A histidine on a helix of the target, flanked by hydrophobic side chains and able both to pack and to hydrogen-bond, is the landmark of this binding site. The target is a DUF4912 domain-containing protein from Paenibacillus, and its partner is a 66-residue helical minibinder.

Target sequence: MRSIPTSGFELPDRYEKDLLHLMVRDAHTLFVYWEVGNRKRWLCSQHFECDWGVLPKVLRVYDVTGVYFNGNNAHRHFDIETTPEADRWYIHGVSADTVWTVDFGVYTIRRQFVPLLRSGAVHTPRDSAAPWGAPLQPTVPEAQEPGKTPARIRPYDFENFSAYHSWMK

Starting binder: SSSFDEEQVKILVFFFRLWLEEGEISPEELRKFKKMLKMFKARSKDPEIREDIQEAIDEIDEALAQ

The two are predicted to dock like this:
Amino acid sequence: MRSIPTSGFELPDRYEKDLLHLMVRDAHTLFVYWEVGNRKRWLCSQHFECDWGVLPKVLRVYDVTGVYFNGNNAHRHFDIETTPEADRWYIHGVSADTVWTVDFGVYTIRRQFVPLLRSGAVHTPRDSAAPWGAPLQPTVPEAQEPGKTPARIRPYDFENFSAYHSWMK
Amino acid sequence: SSSFDEEQVKILVFFFRLWLEEGEISPEELRKFKKMLKMFKARSKDPEIREDIQEAIDEIDEALAQ
Repeated sequence: MRSIPTSGFELPDRYEKDLLHLMVRDAHTLFVYWEVGNRKRWLCSQHFECDWGVLPKVLRVYDVTGVYFNGNNAHRHFDIETTPEADRWYIHGVSADTVWTVDFGVYTIRRQFVPLLRSGAVHTPRDSAAPWGAPLQPTVPEAQEPGKTPARIRPYDFENFSAYHSWMK
Repeated sequence: SSSFDEEQVKILVFFFRLWLEEGEISPEELRKFKKMLKMFKARSKDPEIREDIQEAIDEIDEALAQ
């Protein structure tokens, strides 16, 4: 079975919403679906002086096991560059029994990742039956609920913001 | 790299404008960011970045007027 990205979305929803929905398919596979609103697309094109369709689209997949994710405190991450028109993706090769969250974003011309959407967290199951009493899901409440209001990306959450923190005082 | 970098400021202004559109930000936080944006504008020499900063400041003023 091939898990090549499909364009099988049912309906573009006028591009008026922003969402990134992350789901577990099995212990080593995630599925993600996203929509980027027209305003966010426009702002992105204006700020980076590049048409939205040309900007490289990227999924950044974070291991956030045992932490409340803030944008730069994941244990590790890897990037998947998608096709420009994709709105869903199967993420293969993830670790079992691990808590994952995903950002969708773009690379700038200088290859800097710019996150635009953030999912809730999901927990991949173990490959084997869990011992009774072992946690099956993480205890990080806000990172666990993908059906809630999507996590917001804030200026405070970016690595470079700390250099400017004192300028707010 | 240095603490002031016009390219990083451009990215930060972009993220702030996205954040402003997506959420309810307290007036206190809006005023703090407005102060930071004014300091960015004072140091920025790139006309496009200066315009982006001013647009963000105007959006804060609109939000504070509500």

Every structure and outcome here reflects a computer model's view of the interface, with no laboratory measurement behind it. Substitutions are always in the binder, and the residues they contact belong to the target. Each mutant is built on and compared with the reference, the best design so far.

Is Glu7Gly + Glu21Met + Lys35Arg predicted to be favourable or unfavourable for binding? In the first helix, Glu7 rests on Arg110 and Glu21 forms a salt bridge with Arg39; in the second, Lys35 hydrogen-bonds to the Lys169 backbone. Unfavourable, and the mutant cannot be placed reliably. Removing acids beside target arginines may be responsible.

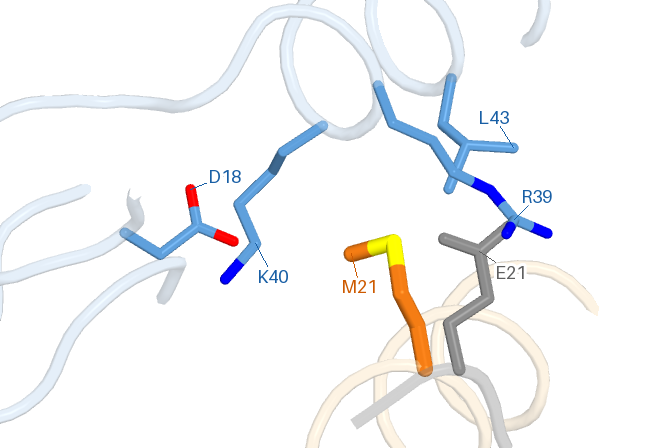
Glu21Met near Asp18, Arg39, Lys40 and Leu43, with the old side chain gray, the new one orange and target residues blue. Each close-up shows one of several predicted models, with close polar atoms joined by dashes; a bond that most other predictions lack is treated as absent in the text.

What is the expected binding outcome of Phe15Gln + Leu18Gln? Both sit in the first helix, Phe15 against Val114, Pro115 and Phe158, and Leu18 against Lys40. Probably improved binding, so this becomes the reference. The binder shifts, Gln15 meets Pro155, and Gln18 hydrogen-bonds to Lys40. An amide plausibly suits that lysine's charged tip, though neither substitution can be credited alone.

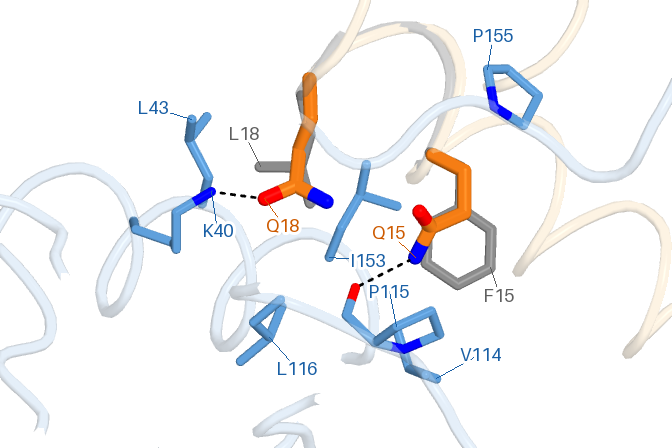
Phe15Gln + Leu18Gln with Lys40, Val114, Pro115 and Pro155.

Would Val13Ile + Glu21Lys be predicted to bind less well than the reference? Val13 leans on His47, and Glu21 pairs with Arg39. Yes, less well. Ile13 keeps the histidine contact, while Lys21 lies against Leu43 and brings a positive charge near Arg39. Trading attraction for repulsion is the likelier cause.

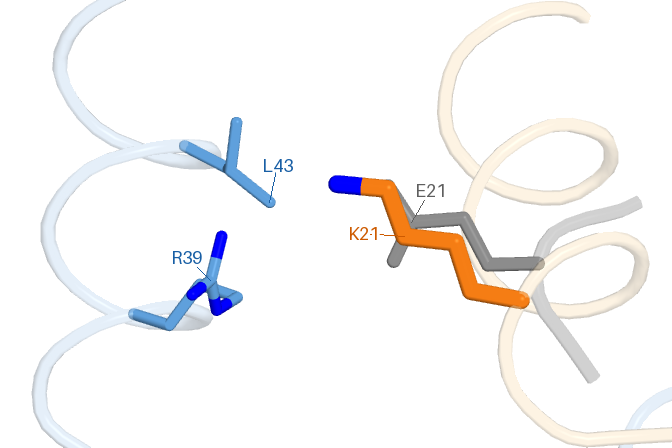
Glu21Lys beside Arg39 and Leu43.

Is any binding benefit predicted from Phe14Ile + Glu21Ala? Phe14 nestles among Leu43, Cys44, His47, Phe48, Val114 and Leu116, and Glu21 holds its salt bridge. None: the pair is a major liability, leaving no dependable bound arrangement. Isoleucine probably underfills the pocket, and alanine cannot pair with Arg39.

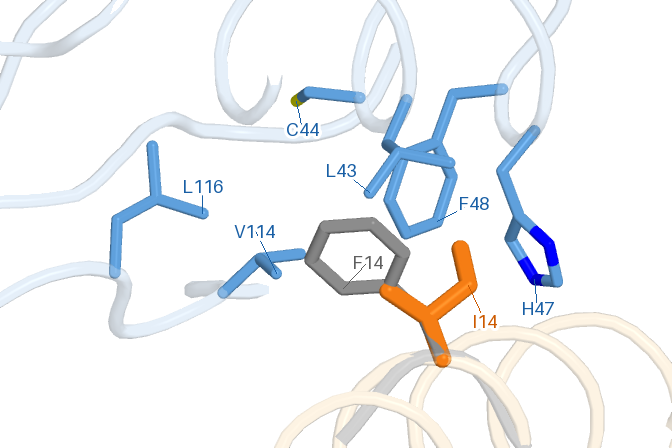
Phe14Ile, overlaid on the earlier pose, among Leu43, Cys44, His47, Phe48, Val114 and Leu116.

What does Arg17His do to predicted affinity? Arg17, in the first helix, only grazes His47. It lowers it sharply. His17 finds no stable partner, and the binder's Lys10 and Glu22 lose hydrogen bonds to His47 and Arg152, respectively. Arginine's reach may help seat the helix, but its faint contact hardly explains so large a drop.

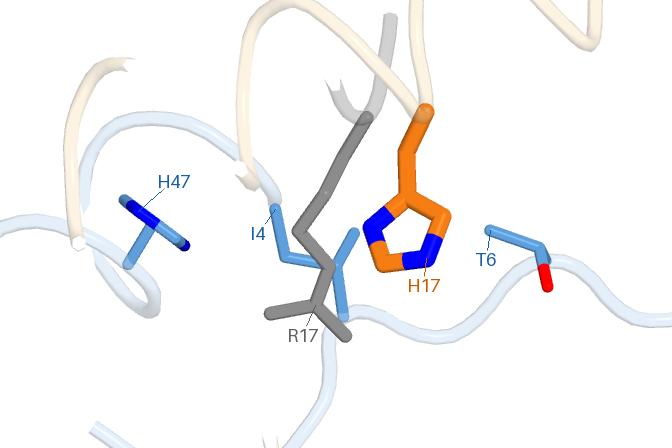
Arg17His with the target's Ile4, Thr6 and His47.

Does the model find Gln15Glu + Lys32Arg + Phe40Tyr favourable or unfavourable? Gln15 touches Pro155; in the second helix, Lys32 brushes Phe158 and Glu159, and Phe40 lies on Phe161 and Tyr164. Strongly unfavourable, with no convincing placement. Burying a charge at position 15 could be costly, though the other substitutions may contribute.

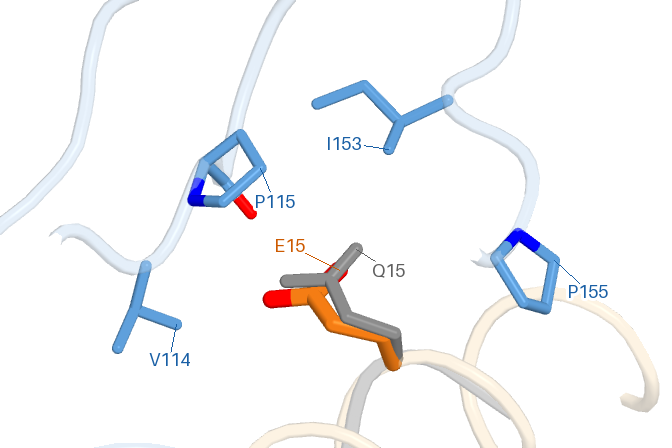
Gln15Glu, overlaid on the earlier pose, with Val114, Pro115, Ile153 and Pro155.

What outcome is expected from Leu12Gln + Glu48Ser? Leu12, in the first helix, scarcely reaches Pro155, and Glu48, in the third, sits near the like-charged Glu49. Probably improved binding, and both are carried forward. Gln12 rests against Tyr156 and hydrogen-bonds to its backbone, while Ser48 just brushes Glu49. The new bond, the relieved repulsion or both may account for the gain.

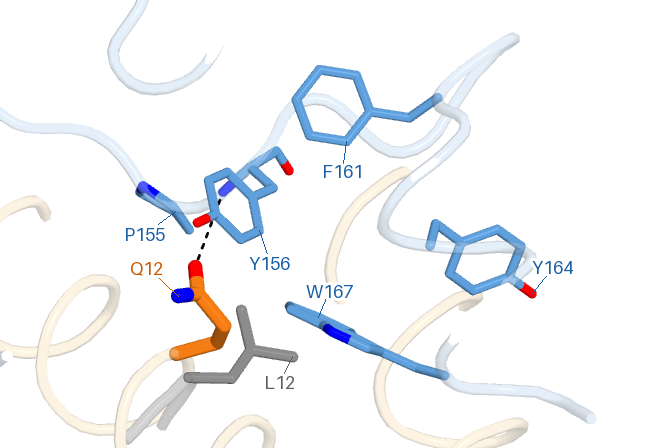
Leu12Gln with Pro155, Tyr156 and Phe161.

Would Phe4Leu + Phe40Val be expected to bind less well? Phe4, in the opening loop, skims Met168, and Phe40 contacts Tyr164. No, about as well, and the reference stays. Leu4 meets Gln112, and Val40 meets Phe161 and Trp167. This aromatic stretch of the target seems to accept more than one hydrophobic arrangement.

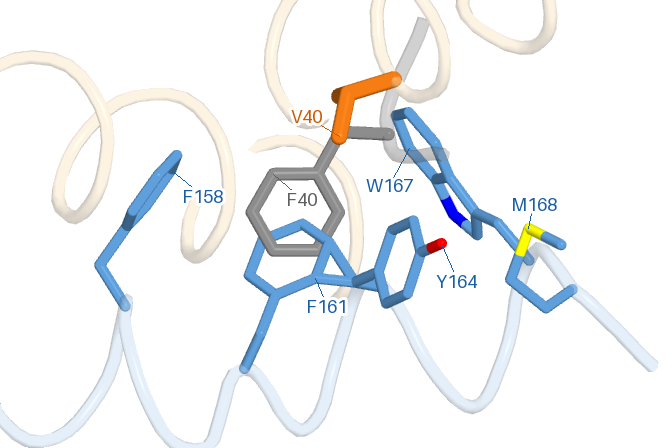
Phe40Val with Phe161, Tyr164 and Trp167.

Does Glu7Tyr + Val13Gly bring any predicted benefit? Glu7 now hydrogen-bonds to Thr108 and forms a salt bridge with Arg110, while Val13 lies on His47. None, and the penalty is large. Tyr7 still touches Thr108 and Arg110 but makes neither polar link, and Gly13 hardly reaches His47. Glycine may also loosen the helix.

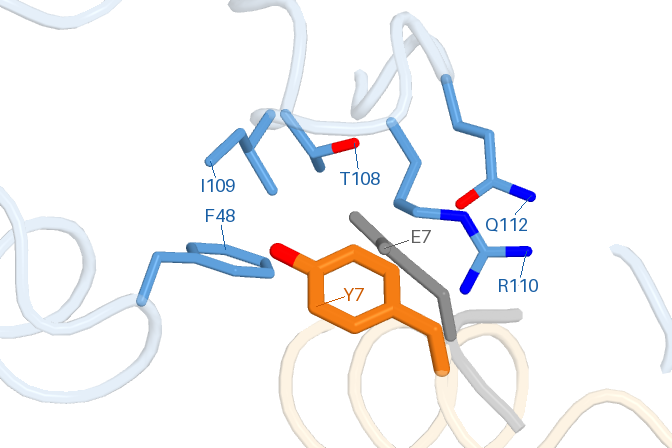
Glu7Tyr near Thr108, Arg110 and Gln112.

How does Ser3Tyr + Arg17His + Gln18Asp affect modelled affinity? Ser3, in the opening loop, has no regular partner, Arg17 grazes His47, and Gln18 bonds to Lys40. It falls steeply, although Tyr3 skims Arg110 and Met168, His17 rests on His47, and Asp18 forms a salt bridge with Lys40. These contacts do not explain the loss; Arg17His, already costly alone, is the main suspect.

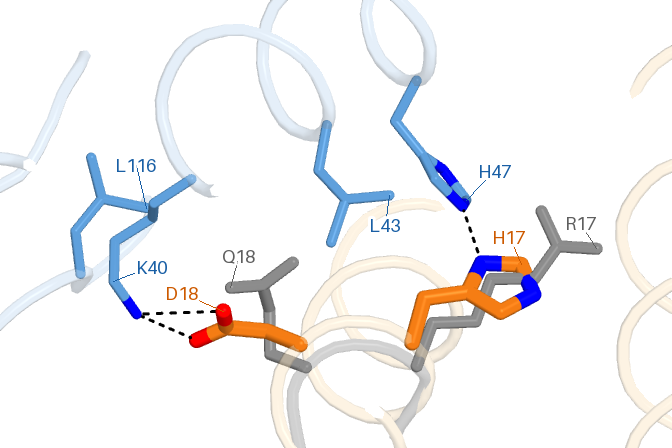
Gln18Asp + Arg17His with Lys40, Leu43 and His47.

Is Glu21Lys alone predicted to be favourable or unfavourable? Glu21 lies along Arg39 and pairs with its charge. Strongly unfavourable. The binder shifts, and Lys21 merely brushes Leu43. Every mutant lacking this glutamate has fared worse, which suggests that the salt bridge anchors the helix.

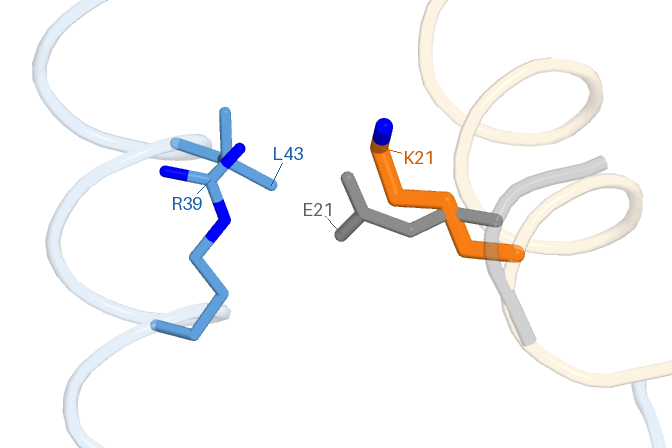
Glu21Lys with Arg39 and Leu43.

What binding outcome is expected for Gly23Glu? Gly23, in the loop after the first helix, makes only glancing contact with Arg152. Probably improved binding, and it joins the reference. Glu23 forms salt bridges with Arg152 and Arg154, apparently supplying the countercharge that this basic target loop favours.

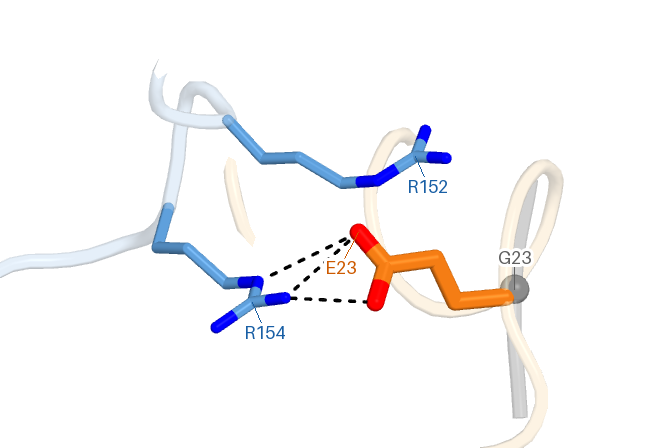
Gly23Glu beside Arg152 and Arg154.

Would Gln8Ile + Gln15Met bind less well in the model? Gln8, in the first helix, touches Tyr156 and Trp167; Gln15 touches Pro155 and now hydrogen-bonds to the Pro115 backbone. Yes, less well. Ile8 meets Phe158 and Tyr164, and Met15 meets Pro115, Pro155 and Phe158. The added hydrophobic contact apparently cannot repay the backbone bonds lost by the binder at positions 15 and 12.

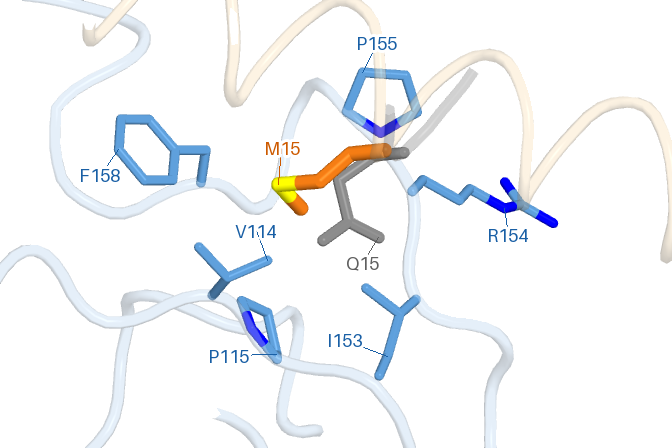
Gln15Met with Pro115, Pro155 and Phe158.

Is there a predicted benefit from Lys10Arg + Ile11Leu? Lys10 hydrogen-bonds to His47 and rests on Phe48; its neighbour Ile11 fits among Phe48, Thr108, Gln112 and Val114. None: it is a severe liability, and no trustworthy complex emerges. Both substitutions are conservative, so shape may matter here, but their effects cannot be separated.

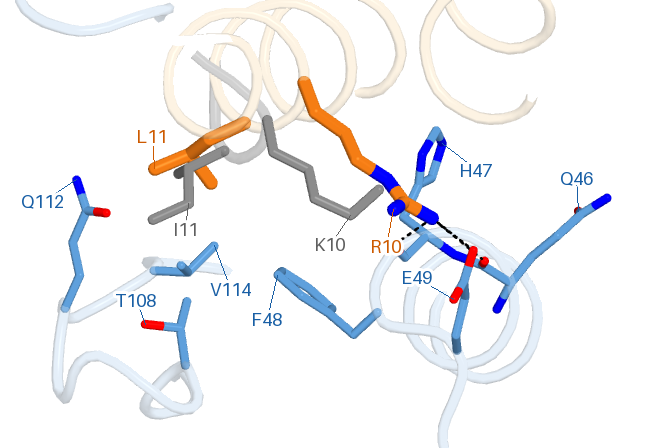
Ile11Leu + Lys10Arg with His47, Phe48, Thr108, Gln112 and Val114.

What does Gln15Arg do to computed affinity? Gln15 bonds to the Pro115 backbone and lies against Pro155. It lowers it greatly. The binder shifts, and Arg15 contacts Pro115 and Phe158 while approaching the like-charged Arg118. Taken with the phenylalanine, glutamate and methionine results, this suggests a preference for a neutral, polar side chain.

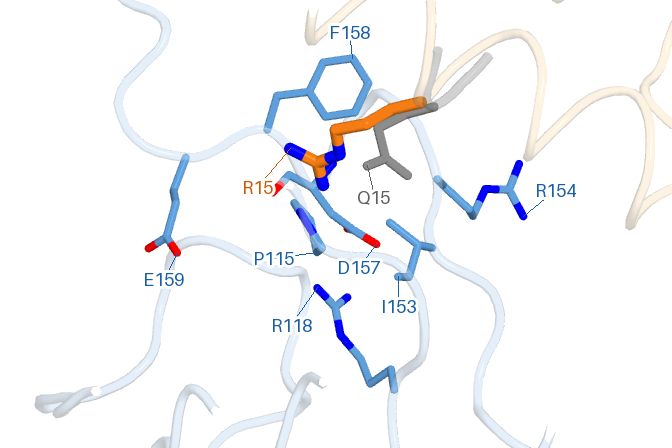
Gln15Arg near Pro115, Arg118 and Phe158.

Is Asp5Leu favourable or unfavourable for predicted binding? Asp5, in the opening loop, rests on Trp167. Neither; it looks neutral and is not kept. Leu5 contacts Tyr164 as well as Trp167, but packing at this edge of the interface seems to count for little.

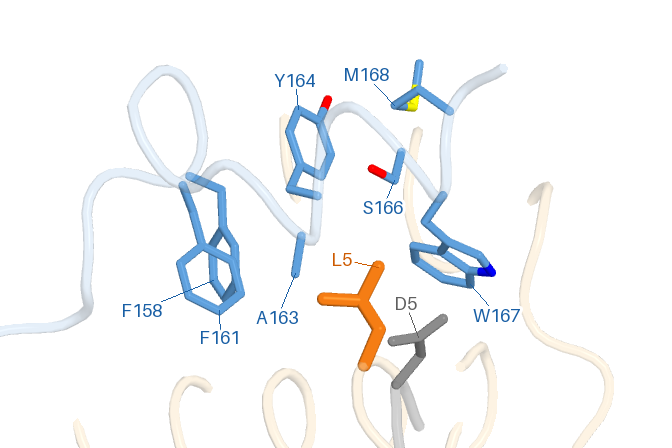
Asp5Leu with Tyr164 and Trp167.

What is the expected outcome of Ser3Gly + Lys10Arg + Asp52Asn? Ser3 has no lasting contact, Lys10 engages His47 and Phe48, and Asp52, in the third helix, skims His47. Probably improved binding, giving a new reference. Gly3 stays free, Arg10 preserves lysine's contacts, and Asn52 hydrogen-bonds to the His47 backbone. The binder's Phe14 and Arg17 also gain hydrogen bonds, to His47 and Gln46 respectively. This richer network may explain the gain, and arginine's acceptance here casts suspicion on Ile11Leu in the earlier pair.

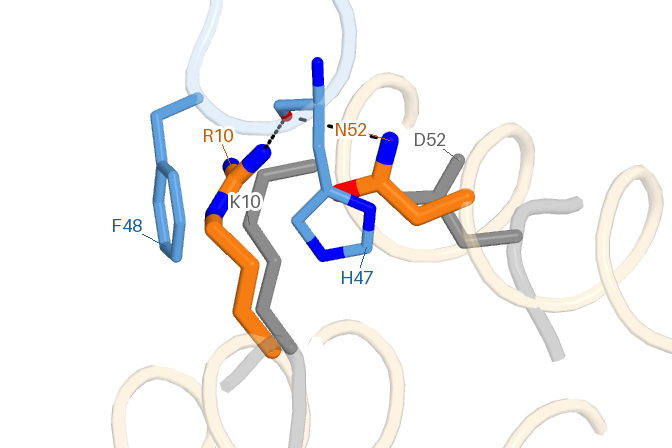
Lys10Arg + Asp52Asn with His47 and Phe48.

That mutant is the best design overall, predicted to bind far better than the start, with a confidently modelled interface. It carries Ser3Gly + Lys10Arg + Leu12Gln + Phe15Gln + Leu18Gln + Gly23Glu + Glu48Ser + Asp52Asn.

Final binder: SSGFDEEQVRIQVFQFRQWLEEEEISPEELRKFKKMLKMFKARSKDPSIRENIQEAIDEIDEALAQ

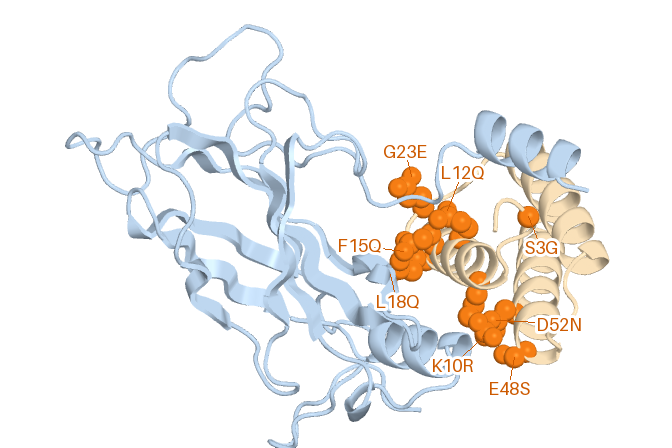
The final complex, with the target pale blue, the binder pale orange and side chains that differ from the start as orange spheres.

The predictions favour a binder whose first helix carries the interface, with Phe14 in the hydrophobic pocket and Ile11 beside it. Around the target's His47, they favour lysine or arginine at binder position 10, valine at 13, arginine at 17 and asparagine at 52. Glutamines at 12, 15 and 18 suit the Tyr156 backbone, the Pro115 backbone and Lys40, while glutamates at 7, 21 and 23 meet Arg110, Arg39 and the Arg152/Arg154 pair. Many of these preferences come from combined substitutions; the direct evidence is at positions 15, 17, 21 and 23. The predictions argue against a positive charge at 15 or 21, histidine at 17 and, more tentatively, an acid facing Glu49 or hydrophobic groups in place of backbone hydrogen bonds.